# Mutating a nanobody against 60S ribosomal protein L27

The target was eukaryotic 60S ribosomal protein L27: MVKFLKPNKAVVLLQGRFAGRKAVIVRSFDDGTRDRPYGHCLVAGIAKYPKKVIRKDSAKKTAKKSRVKAFIKLVNYNHIMPTRYTLDVDLKDVVSPDVLQSRDKKVTAAKETKKKLEERFKTGKNRWFFSKLRF

Starting nanobody (both chains numbered sequentially): QVQLAETGGGLVQPGGARTLSCAASESIDYALKMGWYRQAPGKPRELVAEIIGWGITNYGDSLKGRFTISRDNAANTVNLQMNNLAPEDTALYYCNAIFLGENELEEYWGQGTQVTVSS

In silico complex, binder last:
Amino acid sequence: MVKFLKPNKAVVLLQGRFAGRKAVIVRSFDDGTRDRPYGHCLVAGIAKYPKKVIRKDSAKKTAKKSRVKAFIKLVNYNHIMPTRYTLDVDLKDVVSPDVLQSRDKKVTAAKETKKKLEERFKTGKNRWFFSKLRF
Amino acid sequence: QVQLAETGGGLVQPGGARTLSCAASESIDYALKMGWYRQAPGKPRELVAEIIGWGITNYGDSLKGRFTISRDNAANTVNLQMNNLAPEDTALYYCNAIFLGENELEEYWGQGTQVTVSS
């Protein structure tokens, strides 16, 4: 399992508020940390998925449909399932464990994460990641 | 298509033990859930045990402590150890697996293996 839990790996959350949501691993802590002495990782994921965009849509309608809401979370390895997919969006300079210690830092990190994910969605790449998983 | 094959059923005396095994035709490395259900005559199918991802286990009511589910990714199997069996455990036991397809979950069932506990 650990060999599948590397940065840029796309995962599905299995428990908690965001169960069923797709996320990407930003940083892994295979040996844990002092506060969390178990395998865990920092993930950035999709709280609200963008809508399908078609070529007939106006620029205004495309922008509205392309909106993403993001979340940032530390998750136990037992609460995620790795997928075969990756997402190579560089989030390491805006998402770190210390942003979770401050509400202001968390809000800023979520806004920057949202922006980067929306930019990626608009390219048409990584369509799987931006589609809601049906249960 | 994933095929699930159960083995290990049969006749057991009360208080006995038995291990059921479920072999999958595809790698279970990316199985989101694997589990065991059972159905006794005249009763609805009920959860016995499930393992979600690699570590989250759930058990049917009153079965925790007697029954243990585990996965063996090297052997590509999911196993159910059953201890202290009673006549009430007599049922057809089914393997179940949920795999991640492209954007939807794909559920598979085995054909079942009979466990009979008789005095």

All structures here, and all verdicts on whether binding rose, fell or held steady, were computed rather than measured.

## Step 1: Y30Q and E102M

Y30Q with E102M was expected to weaken the complex. In the starting design, CDR1's Y30 rested against the target's F4, P82 and T83, and CDR3's E102 made a backbone hydrogen bond to the target's W128. The variant could not be placed reliably. Losing the aromatic ring was a plausible cost, but either mutation could have been responsible.

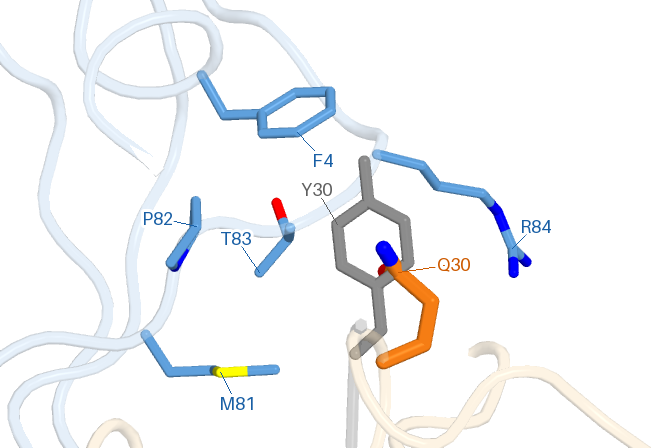
Y30Q near the target's F4, P82 and T83, with the old side chain in gray, the new one in orange and target residues in blue. The close-ups each come from a single predicted structure, whose polar contacts are dashed; a bond that most other predictions lack is treated as absent in the text.

## Step 2: Y30L

After Y30L, the modelled binder held the target more loosely than its parent, still the starting design. No trustworthy pose emerged, but this mutation came alone. Hydrophobicity was apparently not enough: leucine lacks the broad, flat face that tyrosine offered to the target's F4 and P82.

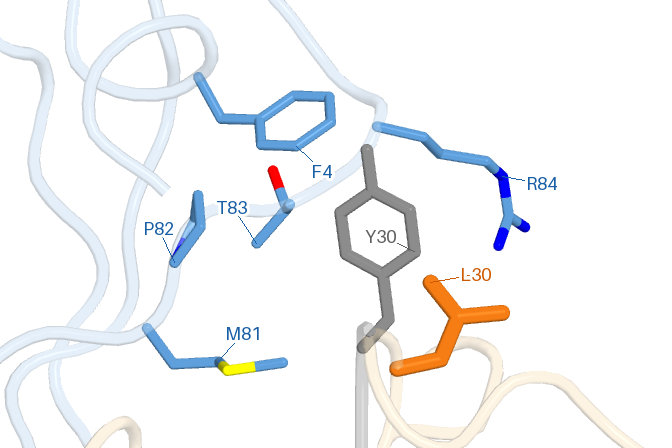
Y30L beside target residues F4, M81, P82, T83 and R84.

## Step 3: Y30W and G53S

In silico, the affinity of the Y30W/G53S variant was on par with the parent's, which stayed in place. G53, in CDR2, had only grazed the target's L14 and M81. Tryptophan kept a ring at position 30, which may explain why the pair was tolerated, though the new contacts were uncertain.

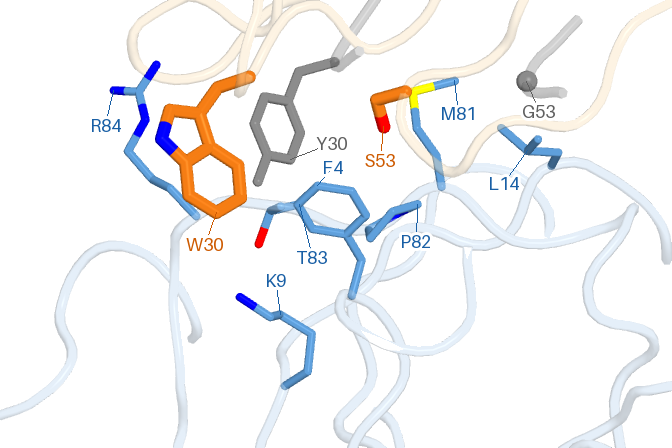
Y30W and G53S, with target residues including F4, L14, M81 and P82.

## Step 4: N103W and E104M

Relative to the parent, N103W with E104M seemed to leave predicted complex formation unaffected, and neither was kept. In CDR3, N103 had hydrogen-bonded to the target's K22 and W128 and paired backbone to backbone with R134, while E104 only brushed L133 and R134. The variant's pose was unclear, but such drastic swaps passing without penalty suggested that neither original side chain was essential here.

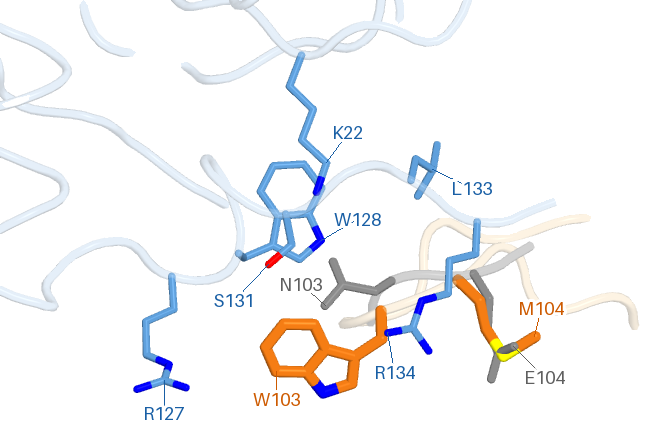
N103W and E104M near the target's K22, W128, L133 and R134.

## Step 5: Y30L and L100E

The Y30L/L100E variant was predicted to bind less tightly than the parent. CDR3's L100 had leaned on the target's L133, an unpromising neighbor for a carboxylate. However, there was no dependable pose, and Y30L had already been unfavorable alone, so glutamate's own effect remained unknown.

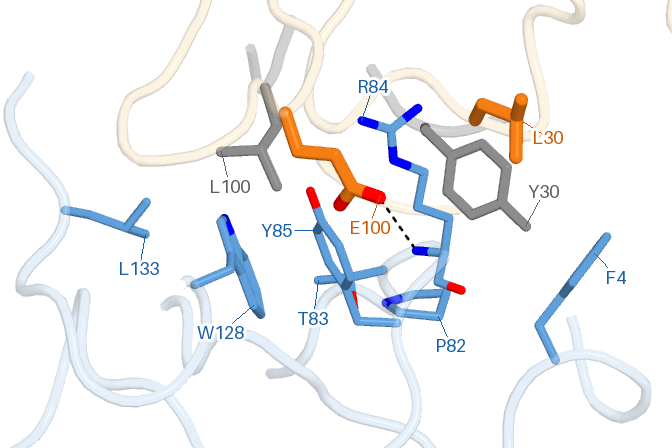
L100E and Y30L, with target residues including F4, P82, W128 and L133.

## Step 6: I52L and I56V

I52L with I56V was expected to weaken the complex. Both sat in CDR2, where I52 made glancing contact with the target's L14 and I56 lay against Q15. One mutation moved a branch point and the other removed a methyl group. With the variant's placement unresolved, the contacts did not explain the loss.

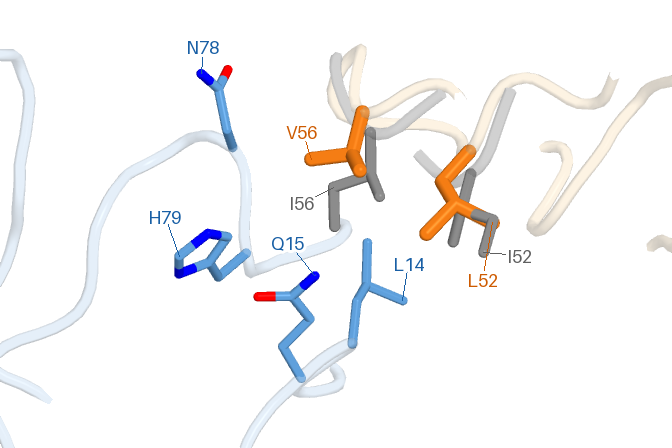
I56V and I52L laid onto the parent's pose, near the target's L14, Q15, N78 and H79.

## Step 7: I56V and L100R

After I56V and L100R, the binder's computed hold on the target was looser than the parent's. The model gave no firm picture of the new interface. Both charges tried at position 100 had now accompanied losses, consistent with a nonpolar preference beside the target's L133, but each had a partner mutation that could have been the cause.

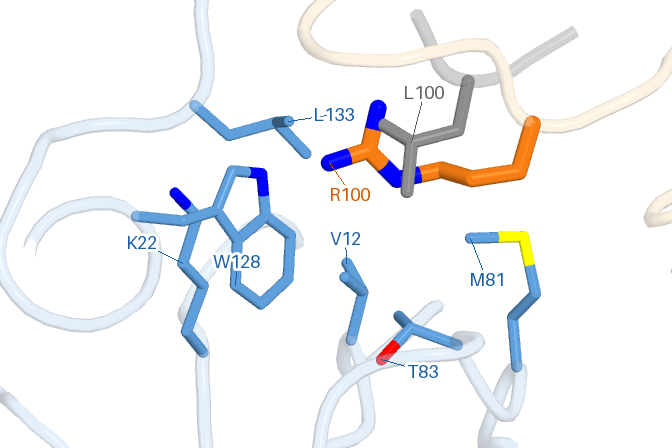
L100R among target residues V12, K22, M81, T83, W128 and L133.

## Step 8: D29K

In silico, D29K lowered affinity relative to the parent. CDR1's D29 had only skimmed the target's F4 and M81, and the lysine's position could not be established. L27 is rich in lysine and arginine, so reversing a negative charge may have been costly even without close contact.

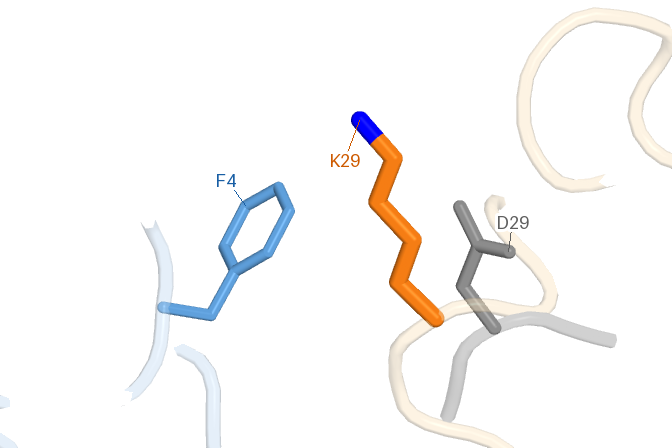
D29K next to the target's F4.

## Step 9: N103D and E104D

N103D with E104D seemed, by prediction, to leave complex formation unchanged, so the starting design remained the parent. The pair added a negative charge and shortened another near the target's R134. The resulting geometry was uncertain, but extra acidity in this stretch of CDR3 brought no apparent benefit.

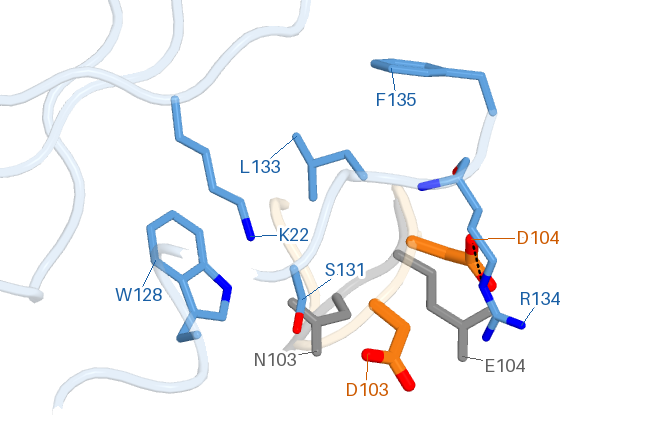
N103D and E104D, with target residues including K22, W128 and R134.

## Step 10: W54L

The W54L variant was predicted to bind more tightly than the parent, and it became the new parent. In CDR2, W54 had lain against the target's M1 and M81, whereas leucine nestled against L5 and P82.

The effects spread beyond that position. The binder's D29 settled onto the target's F4, Y30 gained a hydrogen bond to K9, and I56 left Q15. The smaller hydrophobic side chain probably let the nanobody seat itself differently, bringing CDR1 into closer contact.

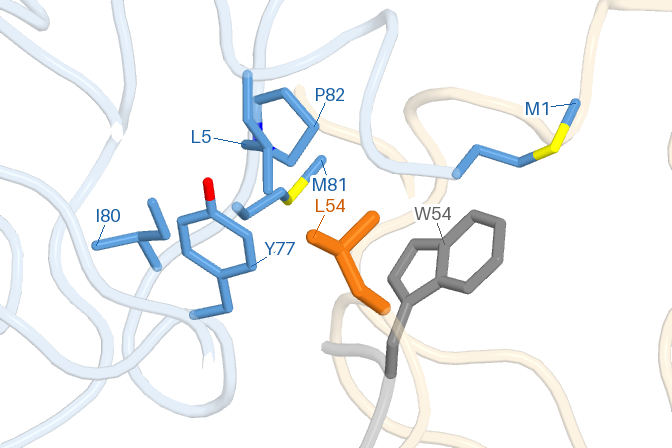
W54L among target residues M1, L5, Y77, I80, M81 and P82.

## Step 11: D29F and I56Y

D29F with I56Y was expected to weaken the complex, and both were dropped. In the new parent, D29 met the target's F4 and I56 rested against N78. Two added rings might have crowded these sites, or the lost negative charge might have mattered. The variant lacked a credible pose to distinguish these possibilities.

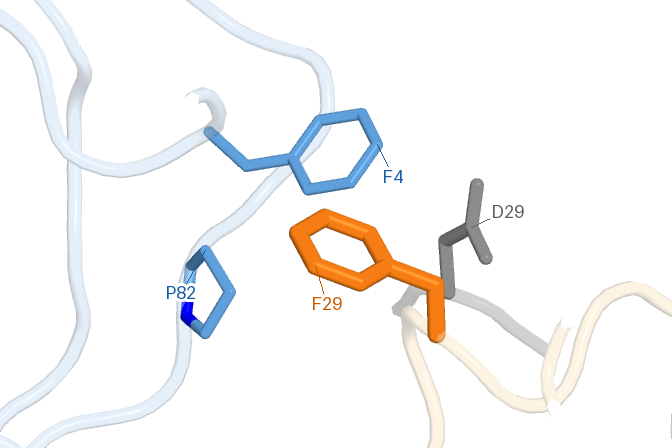
D29F beside the target's F4 and P82.

## Step 12: Y30F and L100I

After Y30F and L100I, the modelled binder held on more tightly than the parent, and both mutations were carried forward. F30 kept tyrosine's contacts with the target's F4, P82, T83 and R84, but without the hydroxyl it lost the bond to K9. Where L100 had reached L133, I100 also met V12 and M81 on the target's strands. The binder's N103 lost its hydrogen bond to K22.

A gain despite lost hydrogen bonds suggested that nonpolar fit mattered more here. Isoleucine's wider contact was an attractive explanation, though neither mutation was tested alone.

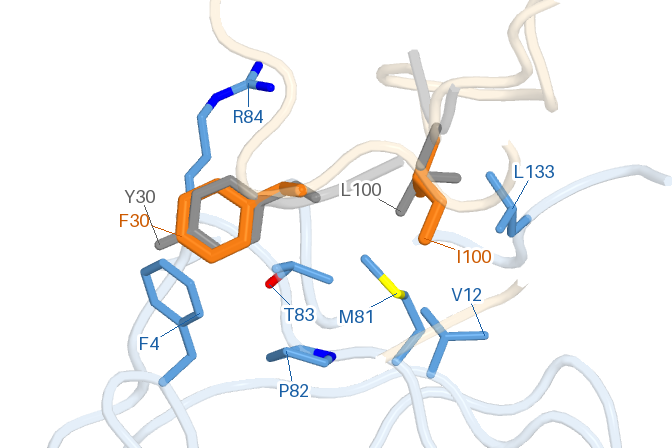
Y30F and L100I, with target residues including F4, V12, M81, P82 and L133.

## Step 13: D29P and E102K

In silico, affinity fell sharply with D29P and E102K, and the parent was retained. D29 had contacted the target's F4, and E102's backbone had bonded to W128. No convincing pose was found for the variant. Proline could have distorted CDR1, and the pair also removed two acids while adding a positive charge, probably a poor match for this basic target.

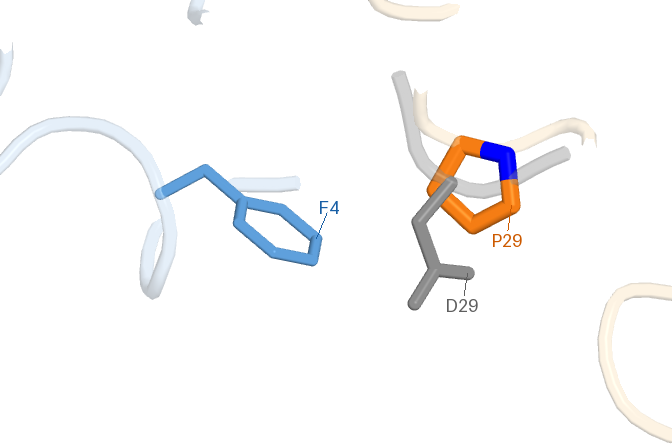
D29P next to the target's F4.

## Step 14: L32Y

Relative to the parent, L32Y was predicted to disfavor complex formation, and it was not kept. CDR1's L32 sat against the target's L14 and M81, and tyrosine touched the same residues. The contacts did not explain the decline, although in this setting the larger side chain found no new partner to repay its bulk.

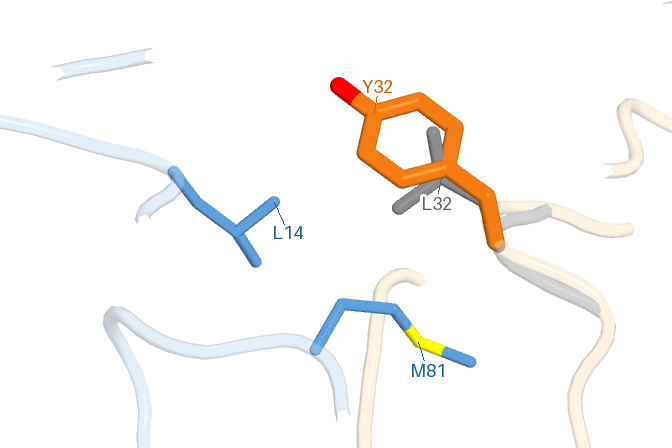
L32Y against the target's L14 and M81.

## Step 15: I56V and N103I

The I56V/N103I variant was predicted to bind more tightly than the parent and replaced it. V56 kept the contact with the target's N78, and I103 kept the backbone hydrogen bond with R134. That bond needs no particular side chain, which fit the earlier tolerance of tryptophan and aspartate.

Beta-branched isoleucine may have favored an extended backbone suited to the pairing, but the unchanged contacts could not assign credit. I56V had appeared in two losing pairs on the starting design, so its own contribution stayed unclear.

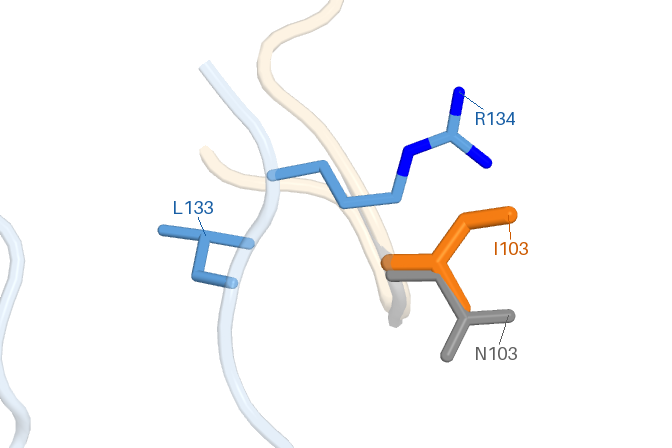
N103I alongside the target's L133 and R134.

## Step 16: L32Y and E102V

L32Y with E102V was expected to strengthen the complex, and the pair was adopted. Y32 kept the contact with the target's L14 but exchanged M81 for F135, at the target's C-terminus. V102 lost the backbone hydrogen bond that E102 had made to W128 and only lightly touched K22, W128 and L133.

L32Y alone had been unfavorable in step 14, when it did not reach F135. An aromatic partner may have made tyrosine worthwhile, or valine may have supplied the gain. The parent had also acquired I56V and N103I in between, so the comparison did not isolate E102V.

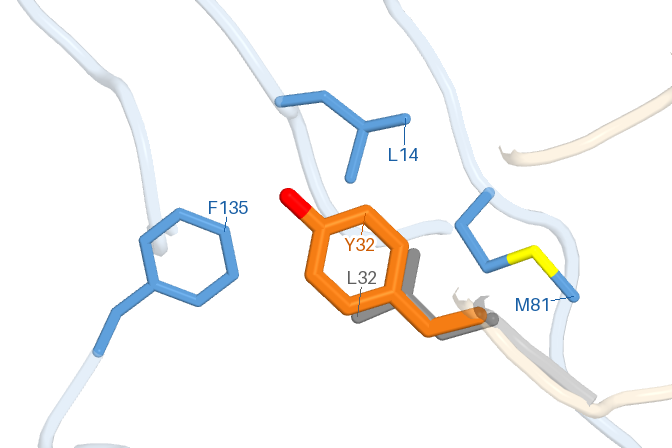
L32Y with target residues L14, M81 and F135.

## Step 17: D29L and E104R

After D29L and E104R, the binder's computed hold was far looser than the parent's, and both were discarded. L29 still met the target's F4. E104, however, had by now formed a salt bridge with the target's R134, and R104 replaced it with contact between like charges. V102 picked up a backbone hydrogen bond to W128, which did not rescue the variant.

The charge reversal was a likely culprit, especially as methionine and aspartate had been tolerated at 104 on the starting design. Still, every variant lacking D29 had also fared worse.

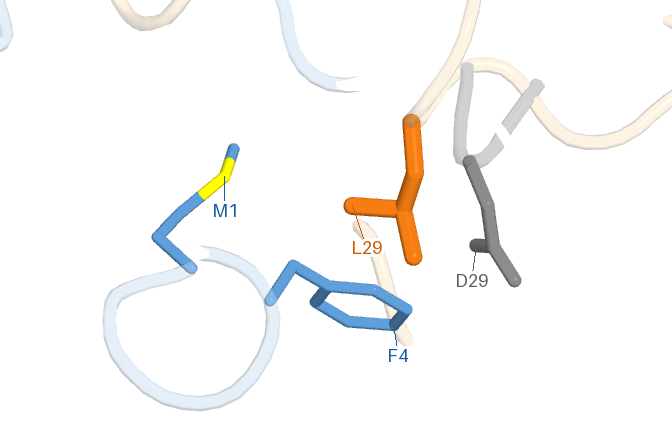
D29L near the target's M1 and F4.

## Step 18: G101E

In silico, G101E cut affinity steeply relative to the parent and was rejected. CDR3's G101 had only grazed the target's W128 and L133. Glutamate added a faint contact with R84 but no salt bridge, while V102 gained a backbone hydrogen bond to K22. These contacts did not account for so large a loss. Glycine may have allowed a loop shape or close approach that glutamate could not.

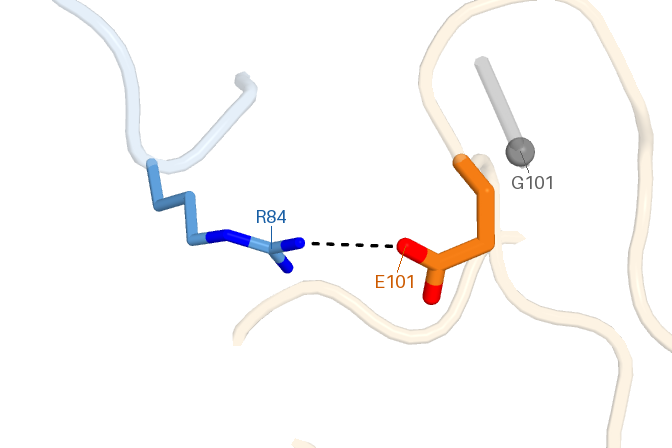
G101E near the target's R84.

## The final design and what L27 asks of a binder

The best design came from step 16 and carried Y30F, L32Y, W54L, I56V, L100I, E102V and N103I. It was predicted to bind far better than the start, with a confidently modelled interface.

Final sequence: QVQLAETGGGLVQPGGARTLSCAASESIDFAYKMGWYRQAPGKPRELVAEIIGLGVTNYGDSLKGRFTISRDNAANTVNLQMNNLAPEDTALYYCNAIFIGVIELEEYWGQGTQVTVSS

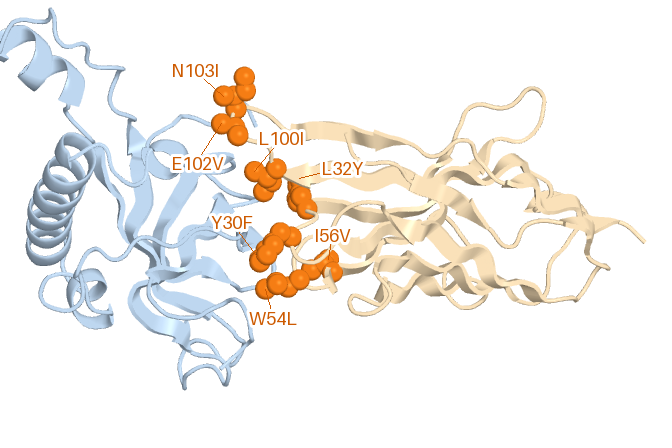
The final complex, with the target in pale blue, the binder in pale orange and side chains that differ from the start as orange spheres.

The predictions favored a largely nonpolar interface. Binder position 30 did best with an aromatic ring against the target's F4, P82, T83 and R84. At 54, leucine against L5 and P82 beat tryptophan, the only gain traced to a single mutation. Isoleucine at 100 spanned V12, M81 and L133, and valine sufficed at 56 beside N78. Tyrosine at 32 was favored only in a combination where it reached F135, which the binder's L105 also contacted.

Along the target's C-terminal tail, position 103 supplied a backbone hydrogen bond to R134 and accepted varied side chains, while E104 supplied a salt bridge to the same arginine. The predictions also favored keeping D29 and G101.

They argued against leucine at 30 and glutamate at 101 and, less conclusively, against any charge at 100. Every variant that introduced lysine or arginine was predicted to bind worse, yet added acidity was no general remedy: the favored design combined well-fitted hydrophobic side chains with acids retained at 29 and 104.